Minibinder variants against a cyanobacterial CheW-like domain

The target is a CheW-like domain-containing protein from Cyanophyceae.

Target sequence: MPLLSPLRLRRLARQEQLRNRQTLITFQLGSYCFGLPVDRARRVFSWAEFQLAQEGGPQLLDTGRLLLGRGIPFQPEGVILLQPGSSEDGLSDQIDNPETGALPIPTQPLLRRLPSSQLQPLPSRYAAQARQRGIVQWIPPVEGQLPLLVFDPHLWPACS

Starting binder sequence: MDYELKALAFIYIDGQAENAKKNGMTEEEFYDKTLDYFKEDGYEDSEELKEILKEAVHESYNQ

Structure prediction before any mutation:
């Protein structure tokens, strides 16, 4: 059973459209806090649930390499099944569905619901480098809190 | 700890280190260039800045 089902994720995304708010799936990786918009996720499993599912398996991605540029060993606590990269969902059922990537994360995901106005672009001097990791927005730190780096997997290079 | 600086240092260094290595730049040379970049952006040349940049450059060069 996934931690966040597709139905729950769709409800959250629909509610946020109506209220100018953003819901992010957040987790910590290394010394950084990352956020993924819920409309980029199909399902979220605990690690135990993912291992039991045995569905002929989506490909596990290397989260550290994708977000930090280097492999980071960690014990997964959850897995996020990502939405396919096609922005036009209705392009056809042939959206190469064999694998939505599966992104293991080292912490239990936390949902954060924020006014969309709190998500700010990166400062211009750093924006190009951030975009190489798909990081397009952030919440700058306040009073001892880590900044939240918001990423979009659809911006990751389509390589293979 | 200046967490804003830490995040921006990661972002910049991660985005630049591959080119620096390809151009034959040593870790020390890249650190010096990176320090200059952040000072140009208005960061004070403090021990905290130096420590944050040195750690991030070291990790990027020694993956």
């Amino acid at each position: 059973m996934p931690l966040l089902s597709p139905l729950r994720l769709r409800r959250l995304a629909r509610q946020e459209q109506l209220r100018n708010r953003q819901t992010l799936i957040t987790f910590q990786l290394g010394s950084y806090c990352f956020g993924l918009p819920v409309d980029r996720a199909r399902r979220v499993f605990s690690w135990a649930e993912f291992q039991l599912a045995q569905e002929g398996g989506p490909q596990l991605l290397d989260t550290g390499r994708l977000l930090l540029g280097r492999g980071i060993p960690f014990q997964p606590e959850g897995v996020i099944l990502l939405q396919p990269g096609s922005s036009e969902d209705g392009l056809s059922d042939q959206i190469d569905n064999p694998e939505t990537g599966a992104l293991p994360i080292p912490t239990q995901p936390l949902l954060r619901r924020l006014p969309s106005s709190q998500l700010q672009p990166l400062p211009s001097r750093y924006a190009a480098q951030a975009r190489q990791r798909g990081i397009v927005q952030w919440i700058p730190p306040v009073e001892g809190q880590l900044p939240l780096l918001v990423f979009d997997p659809h911006l990751w290079p389509a390589c293979s | 700890m200046d967490y804003e600086l830490k995040a921006l240092a990661f972002i910049y260094i991660d985005g630049q280190a591959e080119n620096a290595k390809k151009n034959g730049m040593t870790e020390e040379e890249f650190y010096d260039k990176t320090l200059d970049y952040f000072k140009e952006d208005g960061y004070e040349d403090s021990e905290e800045l130096k420590e944050i940049l040195k750690e991030a450059v070291h990790e990027s060069y020694n993956q």

Nothing here is measured in a lab: both the structures and the effect assigned to each change come from computer prediction.

The first variant makes the change D14->S in helix 1 of the binder, where D14 forms a salt bridge with target R133. Predicted affinity increases, and this becomes the best design so far. S14 only grazes target L68 and R133, but its neighbors pick up contacts: binder G15 makes a backbone hydrogen bond to target Q132, and binder Q16 packs against target Q129. The small, neutral serine may let this stretch of helix settle closer to the target, which could be worth more than the salt bridge.

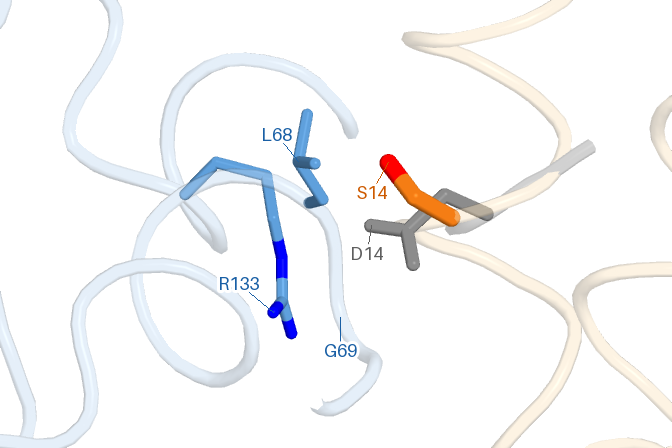
Binder D14->S near target L68, G69 and R133, with the old side chain in gray, the new one in orange and the target's residues in blue. Each close-up shows one of several predicted models, with close polar atoms joined by dashes; the description keeps to bonds found in a majority of the models.

The next variant combines Y12->L in helix 1 with Y37->F in helix 2. Y12 packs against target Y126 and Q129, while Y37 rests on target R125 and Y126 and hydrogen bonds with R125. Predicted affinity decreases sharply, and neither change is kept. L12 still reaches Y126 but not Q129, and F37 keeps the packing without the hydrogen bonds. Binder S14 gains a backbone hydrogen bond to target R133, while G15 loses its bond to Q132. A tyrosine offers both a broad ring and a polar hydroxyl, and losing either could matter here, but the pair does not show which change costs more.

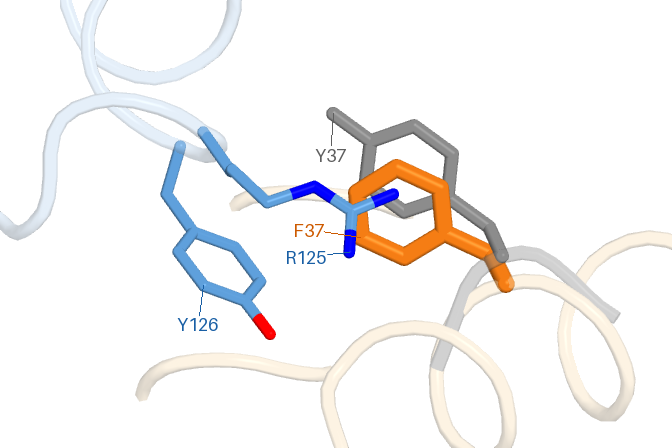
Binder Y37->F beside target R125 and Y126.

Q16->E in helix 1 is then paired with E59->F in helix 3. Q16 lies against target Q129, and E59 forms a salt bridge with target R70. The result is an increase in predicted affinity, so both changes join S14 in the best design so far. E16 keeps the packing on Q129 and adds a hydrogen bond, as suits a carboxylate facing an amide. F59 trades the salt bridge for packing against target L68, R70 and I72, along with a backbone hydrogen bond to R70. Either the new polar contact or the covering of a hydrophobic patch could account for the gain.

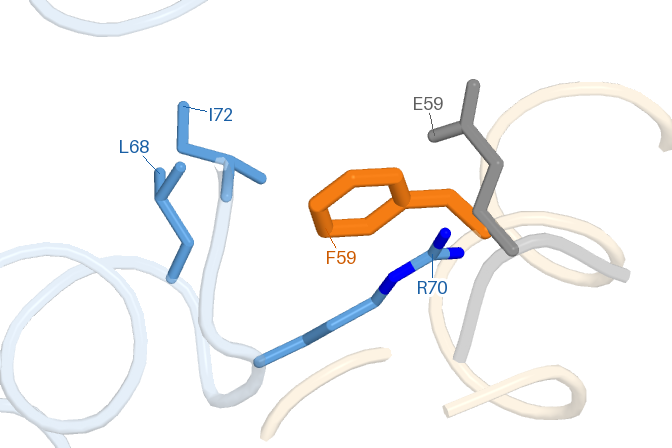
Binder E59->F among target L68, R70 and I72.

F59->Q replaces the ring that now lies across target L68, R70 and I72. Predicted affinity stays about the same, and F59 is retained. Q59 makes only a glancing contact with R70, so the ring's packing appears to be dispensable. This hints that E16 matters more in the previous gain, although removing the glutamate from position 59 could also contribute.

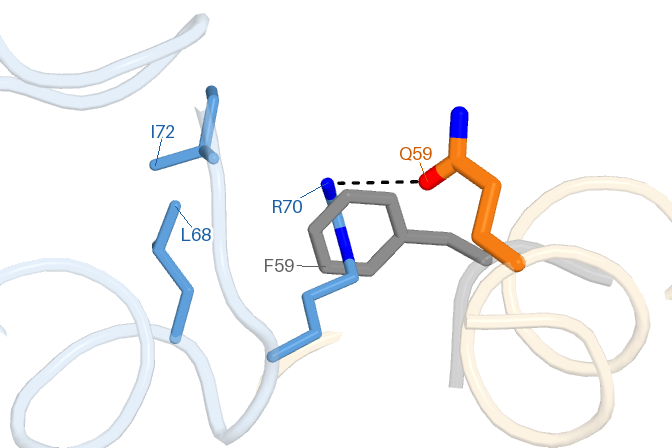
Binder F59->Q near target L68, R70 and I72.

Another variant makes L8->K in helix 1 and D41->E in helix 2. L8 sits against target P123, Y126 and W138. D41 packs on target R125 and Y126, with a salt bridge to the arginine and a hydrogen bond to the tyrosine. There is a large decrease in predicted affinity, and both changes are dropped. The binder can no longer be placed on the target with confidence, so no new contacts can be described. Lysine probably fits poorly among proline and aromatic rings, where its charge would be shielded from water. Glutamate keeps the charge of aspartate but is longer, and may overshoot its partners. Either change could be responsible.

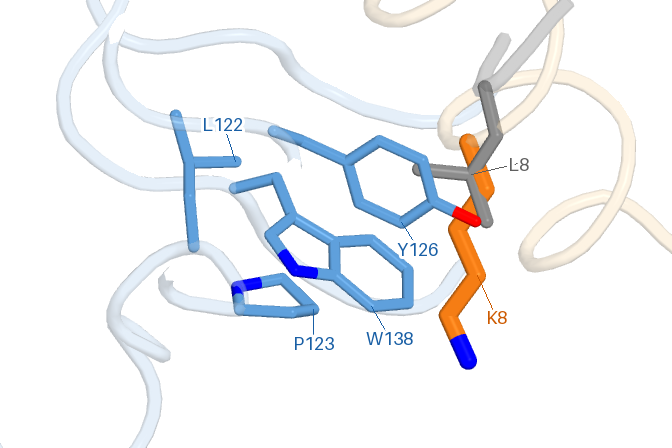
Binder L8->K with target L122, P123, Y126 and W138.

E4->K reverses a charge near the start of helix 1, where E4 packs against target W138 and P141. Predicted affinity is essentially unchanged, and E4 stays. K4 touches the same residues. The contact probably relies on the hydrocarbon stem that glutamate and lysine share, with the sign of the charge mattering little.

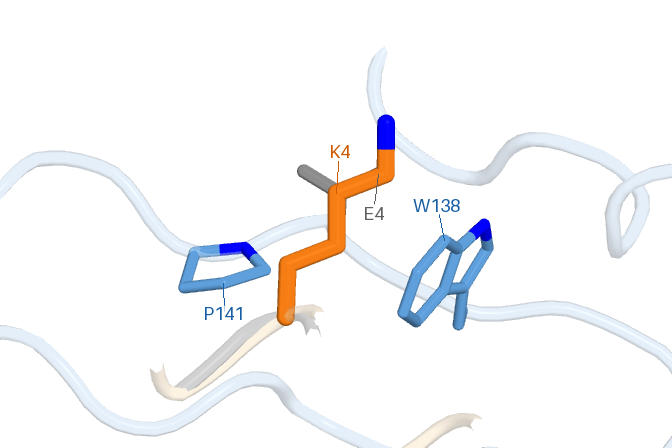
Binder E4->K against target W138 and P141.

Y37->K and F59->E are tried together. Y37 supplies packing on target R125 and Y126 and hydrogen bonds with R125, and F59 covers target L68, R70 and I72. Predicted affinity decreases, leaving the best design so far as it is. K37 hardly reaches R125 or Y126, and the nearby salt bridge from binder E40 to R125 disappears. E59 packs on R70 and restores the salt bridge there. Elsewhere, binder I11 meets target L122 and binder Q63 hydrogen bonds to target R65. Since position 59 has already tolerated losing its ring, K37 is the likelier cause: it removes an aromatic surface and brings a positive charge near an arginine.

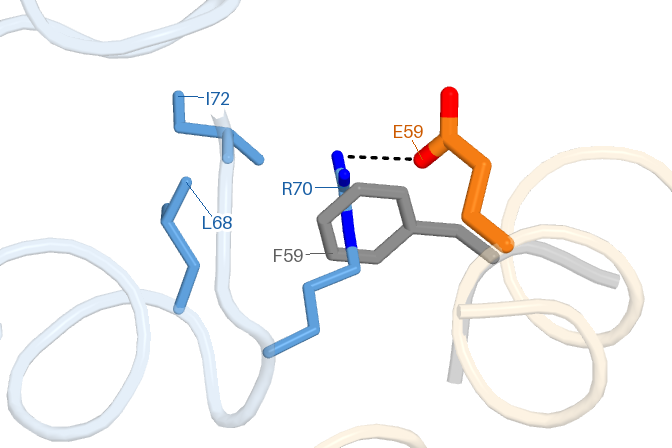
Binder F59->E near target L68, R70 and I72.

The following variant joins Y12->L with F38->Y in helix 2. Both old residues pack against target Y126, and Y12 also touches target Q129. Predicted affinity decreases by a large margin, and the variant is set aside. L12 again loses Q129, while Y38 hydrogen bonds to Y126 in place of packing on it. Binder I11 gains a contact with target L149, but binder F10 loses target F34 and L149, and binder Y3 loses target G144, which suggests that helix 1 shifts. Both variants containing L12 fare much worse, pointing to a need for the tyrosine, though the change is never made alone.

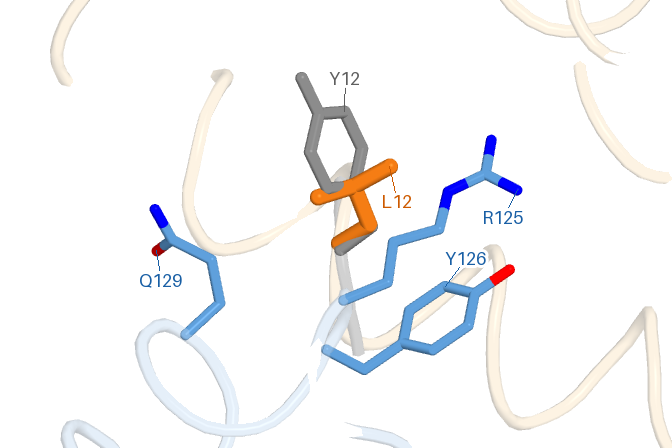
Binder Y12->L with target R125, Y126 and Q129.

S60->Q lengthens a helix 3 side chain that has no consistent contact with the target. Predicted affinity increases, and Q60 is carried forward with S14, E16 and F59. The glutamine hydrogen bonds to the backbone of target L68. In helix 1, binder K6 now packs on target Y32 and I11 on target L122, while G15 gives up its bond to Q132. The likely reason for the gain is reach: glutamine can extend its amide to a backbone group that serine is too short to meet.

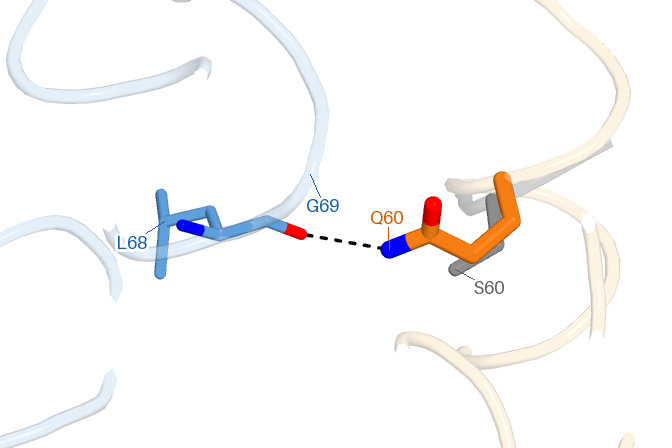
Binder S60->Q beside target L68 and G69.

E4->K is repeated with Q60 present and E4 still resting on target W138 and P141. Again predicted affinity holds about level, and the change is not adopted. K4 preserves the packing, consistent with a position that is indifferent to the sign of its charge.

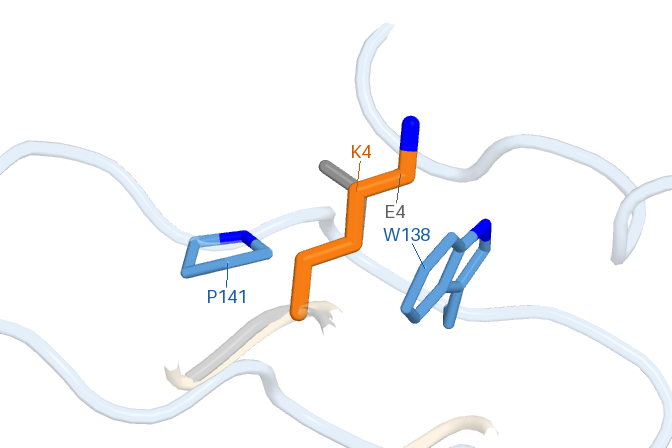
Binder E4->K next to target W138 and P141.

Y3->L in helix 1 comes next, together with N62->H in the binder's C-terminal tail. Y3 packs on target P141, G144 and L146, and N62 makes a backbone hydrogen bond to target R70. No clear change in predicted affinity follows, so Y3 and N62 remain. L3 covers the same residues and H62 keeps the backbone bond, although binder Q63 loses its hydrogen bond to the backbone of target G69. Leucine seems to supply enough hydrophobic surface for this target loop, and a bond made through the binder's backbone need not depend on the side chain.

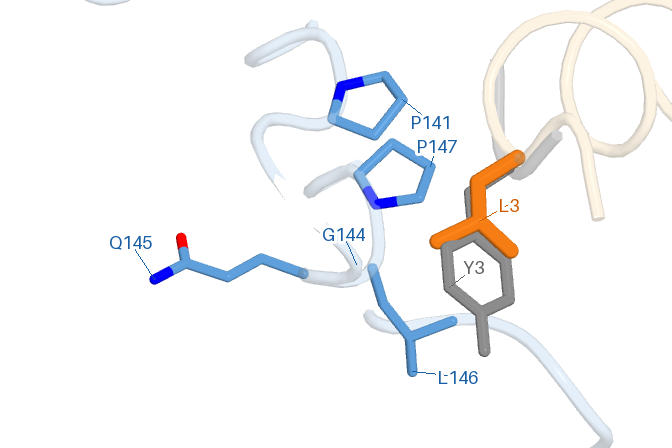
Binder Y3->L along target P141, G144, Q145, L146 and P147.

E4->K is then combined with Q63->N at the end of the chain. E4 touches target W138 and P141, while Q63 packs on target R70 and hydrogen bonds to the backbone of G69. Predicted affinity shows little difference, and neither change is kept. K4 packs as before, and the shorter N63 hydrogen bonds to R70 instead. The tail is probably flexible enough to exchange one polar partner for another at little cost.

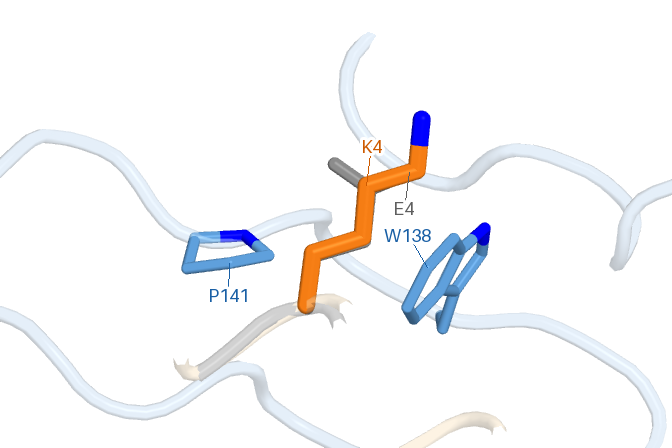
Binder E4->K shown with target W138 and P141.

F59->E with Q63->N alters the binder on either side of its tail junction, where F59 lies on target L68, R70 and I72 and Q63 contacts target G69 and R70. Predicted affinity is about the same, and the best design so far stands. E59 packs on R70 and forms the salt bridge, N63 packs on R70, and binder N62 loses its backbone bond to that arginine. The target appears to accept either a ring or an acid from position 59. This strengthens the case that K37 causes the earlier decrease, and that E16 drives the gain it shares with F59.

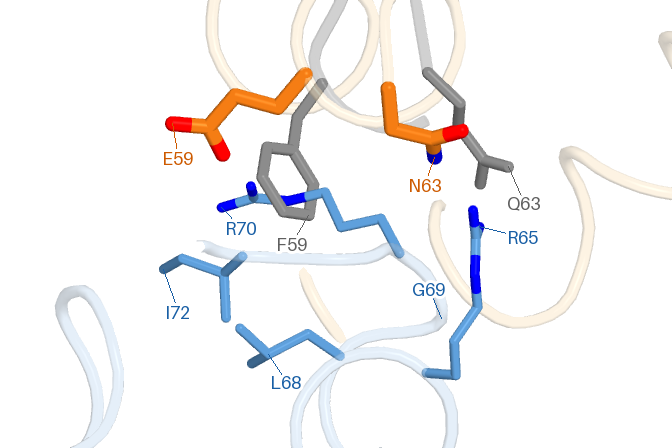
Binder F59->E and Q63->N near target R65, L68, G69, R70 and I72.

E40->D shortens a helix 2 residue that forms a salt bridge with target R125. The change leaves predicted affinity roughly where it is, and E40 is retained. D40 loses the salt bridge and only brushes R125. That bridge is probably a minor contribution, perhaps because binder D41 already pairs with the same arginine.

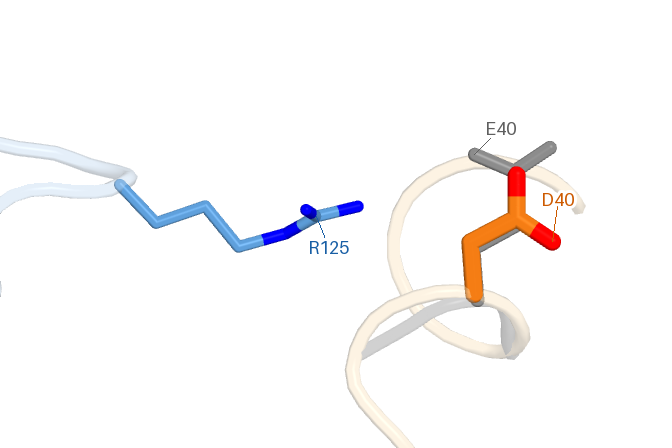
Binder E40->D beside target R125.

Y3->L is also made alone, replacing the ring that packs on target P141, G144 and L146. Predicted affinity neither clearly increases nor decreases, and Y3 stays. L3 keeps P141 and L146 but this time misses G144. Hydrophobic contact with the proline and leucine seems sufficient, with no evident need for a ring or hydroxyl.

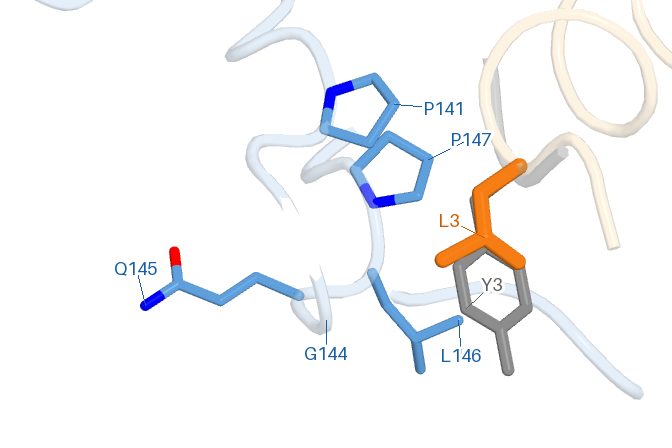
Binder Y3->L near target P141, G144, Q145, L146 and P147.

F10->W in helix 1 is paired with N62->I in the tail. F10 nestles among target Y32, F34, L68 and L149, and N62 has its backbone hydrogen bond to target R70. This variant decreases predicted affinity and is not carried forward. W10 touches only Y32, and binder I11 loses target L122. I62 keeps the backbone bond and adds packing on R70, while binder Q63 exchanges its previous contacts for a backbone bond to R70. Tryptophan is plausibly too large for the hydrophobic pocket that phenylalanine fills, though the rearranged tail may share the blame.

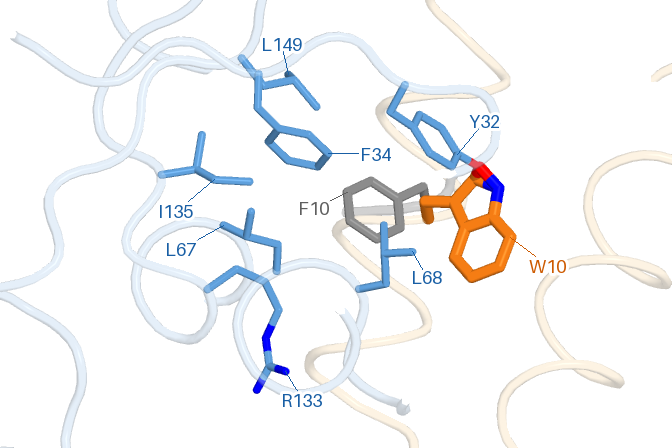
Binder F10->W with target Y32, F34, L67, L68, R133, I135 and L149.

The best design overall carries D14->S, Q16->E, E59->F and S60->Q. Its predicted affinity is much higher than that of the starting binder, and its interface is modelled with confidence.

Final binder sequence: MDYELKALAFIYISGEAENAKKNGMTEEEFYDKTLDYFKEDGYEDSEELKEILKEAVHFQYNQ

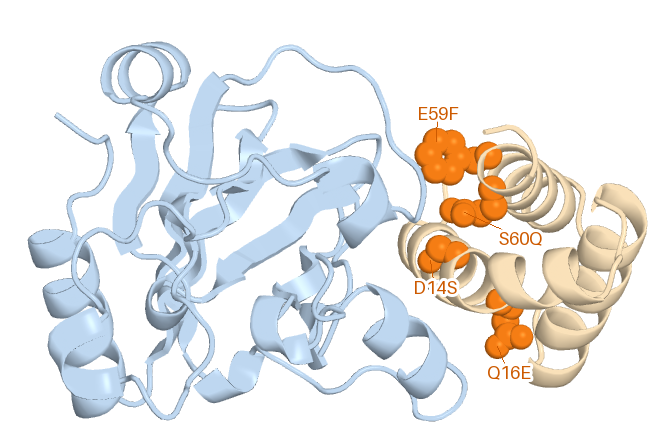
The final complex, with the target in pale blue, the binder in pale orange and the side chains that differ from the start as orange spheres.

Against this target, the predictions favor a hydrophobic face on binder helix 1, with L8 against target P123, Y126 and W138, F10 in the pocket of target Y32, F34, L68 and L149, and Y12 spanning target Y126 and Q129. On helix 2, they favor keeping Y37, F38 and the short acid D41 around target R125 and Y126. Support for these positions comes from paired changes, so their individual weights are uncertain. Around this core, the predictions favor a small neutral serine at binder position 14, a glutamine at 60 that reaches the backbone of target L68, and probably a glutamate at 16 to bond with target Q129.

Binder positions 3, 4, 40, 59 and 63 tolerate the alternatives tried, and position 62 accepts histidine. The changes to avoid are those found in variants with decreased predicted affinity: above all leucine at 12, lysine at 8 or 37 and tryptophan at 10, with caution also for phenylalanine at 37, tyrosine at 38, glutamate at 41 and isoleucine at 62.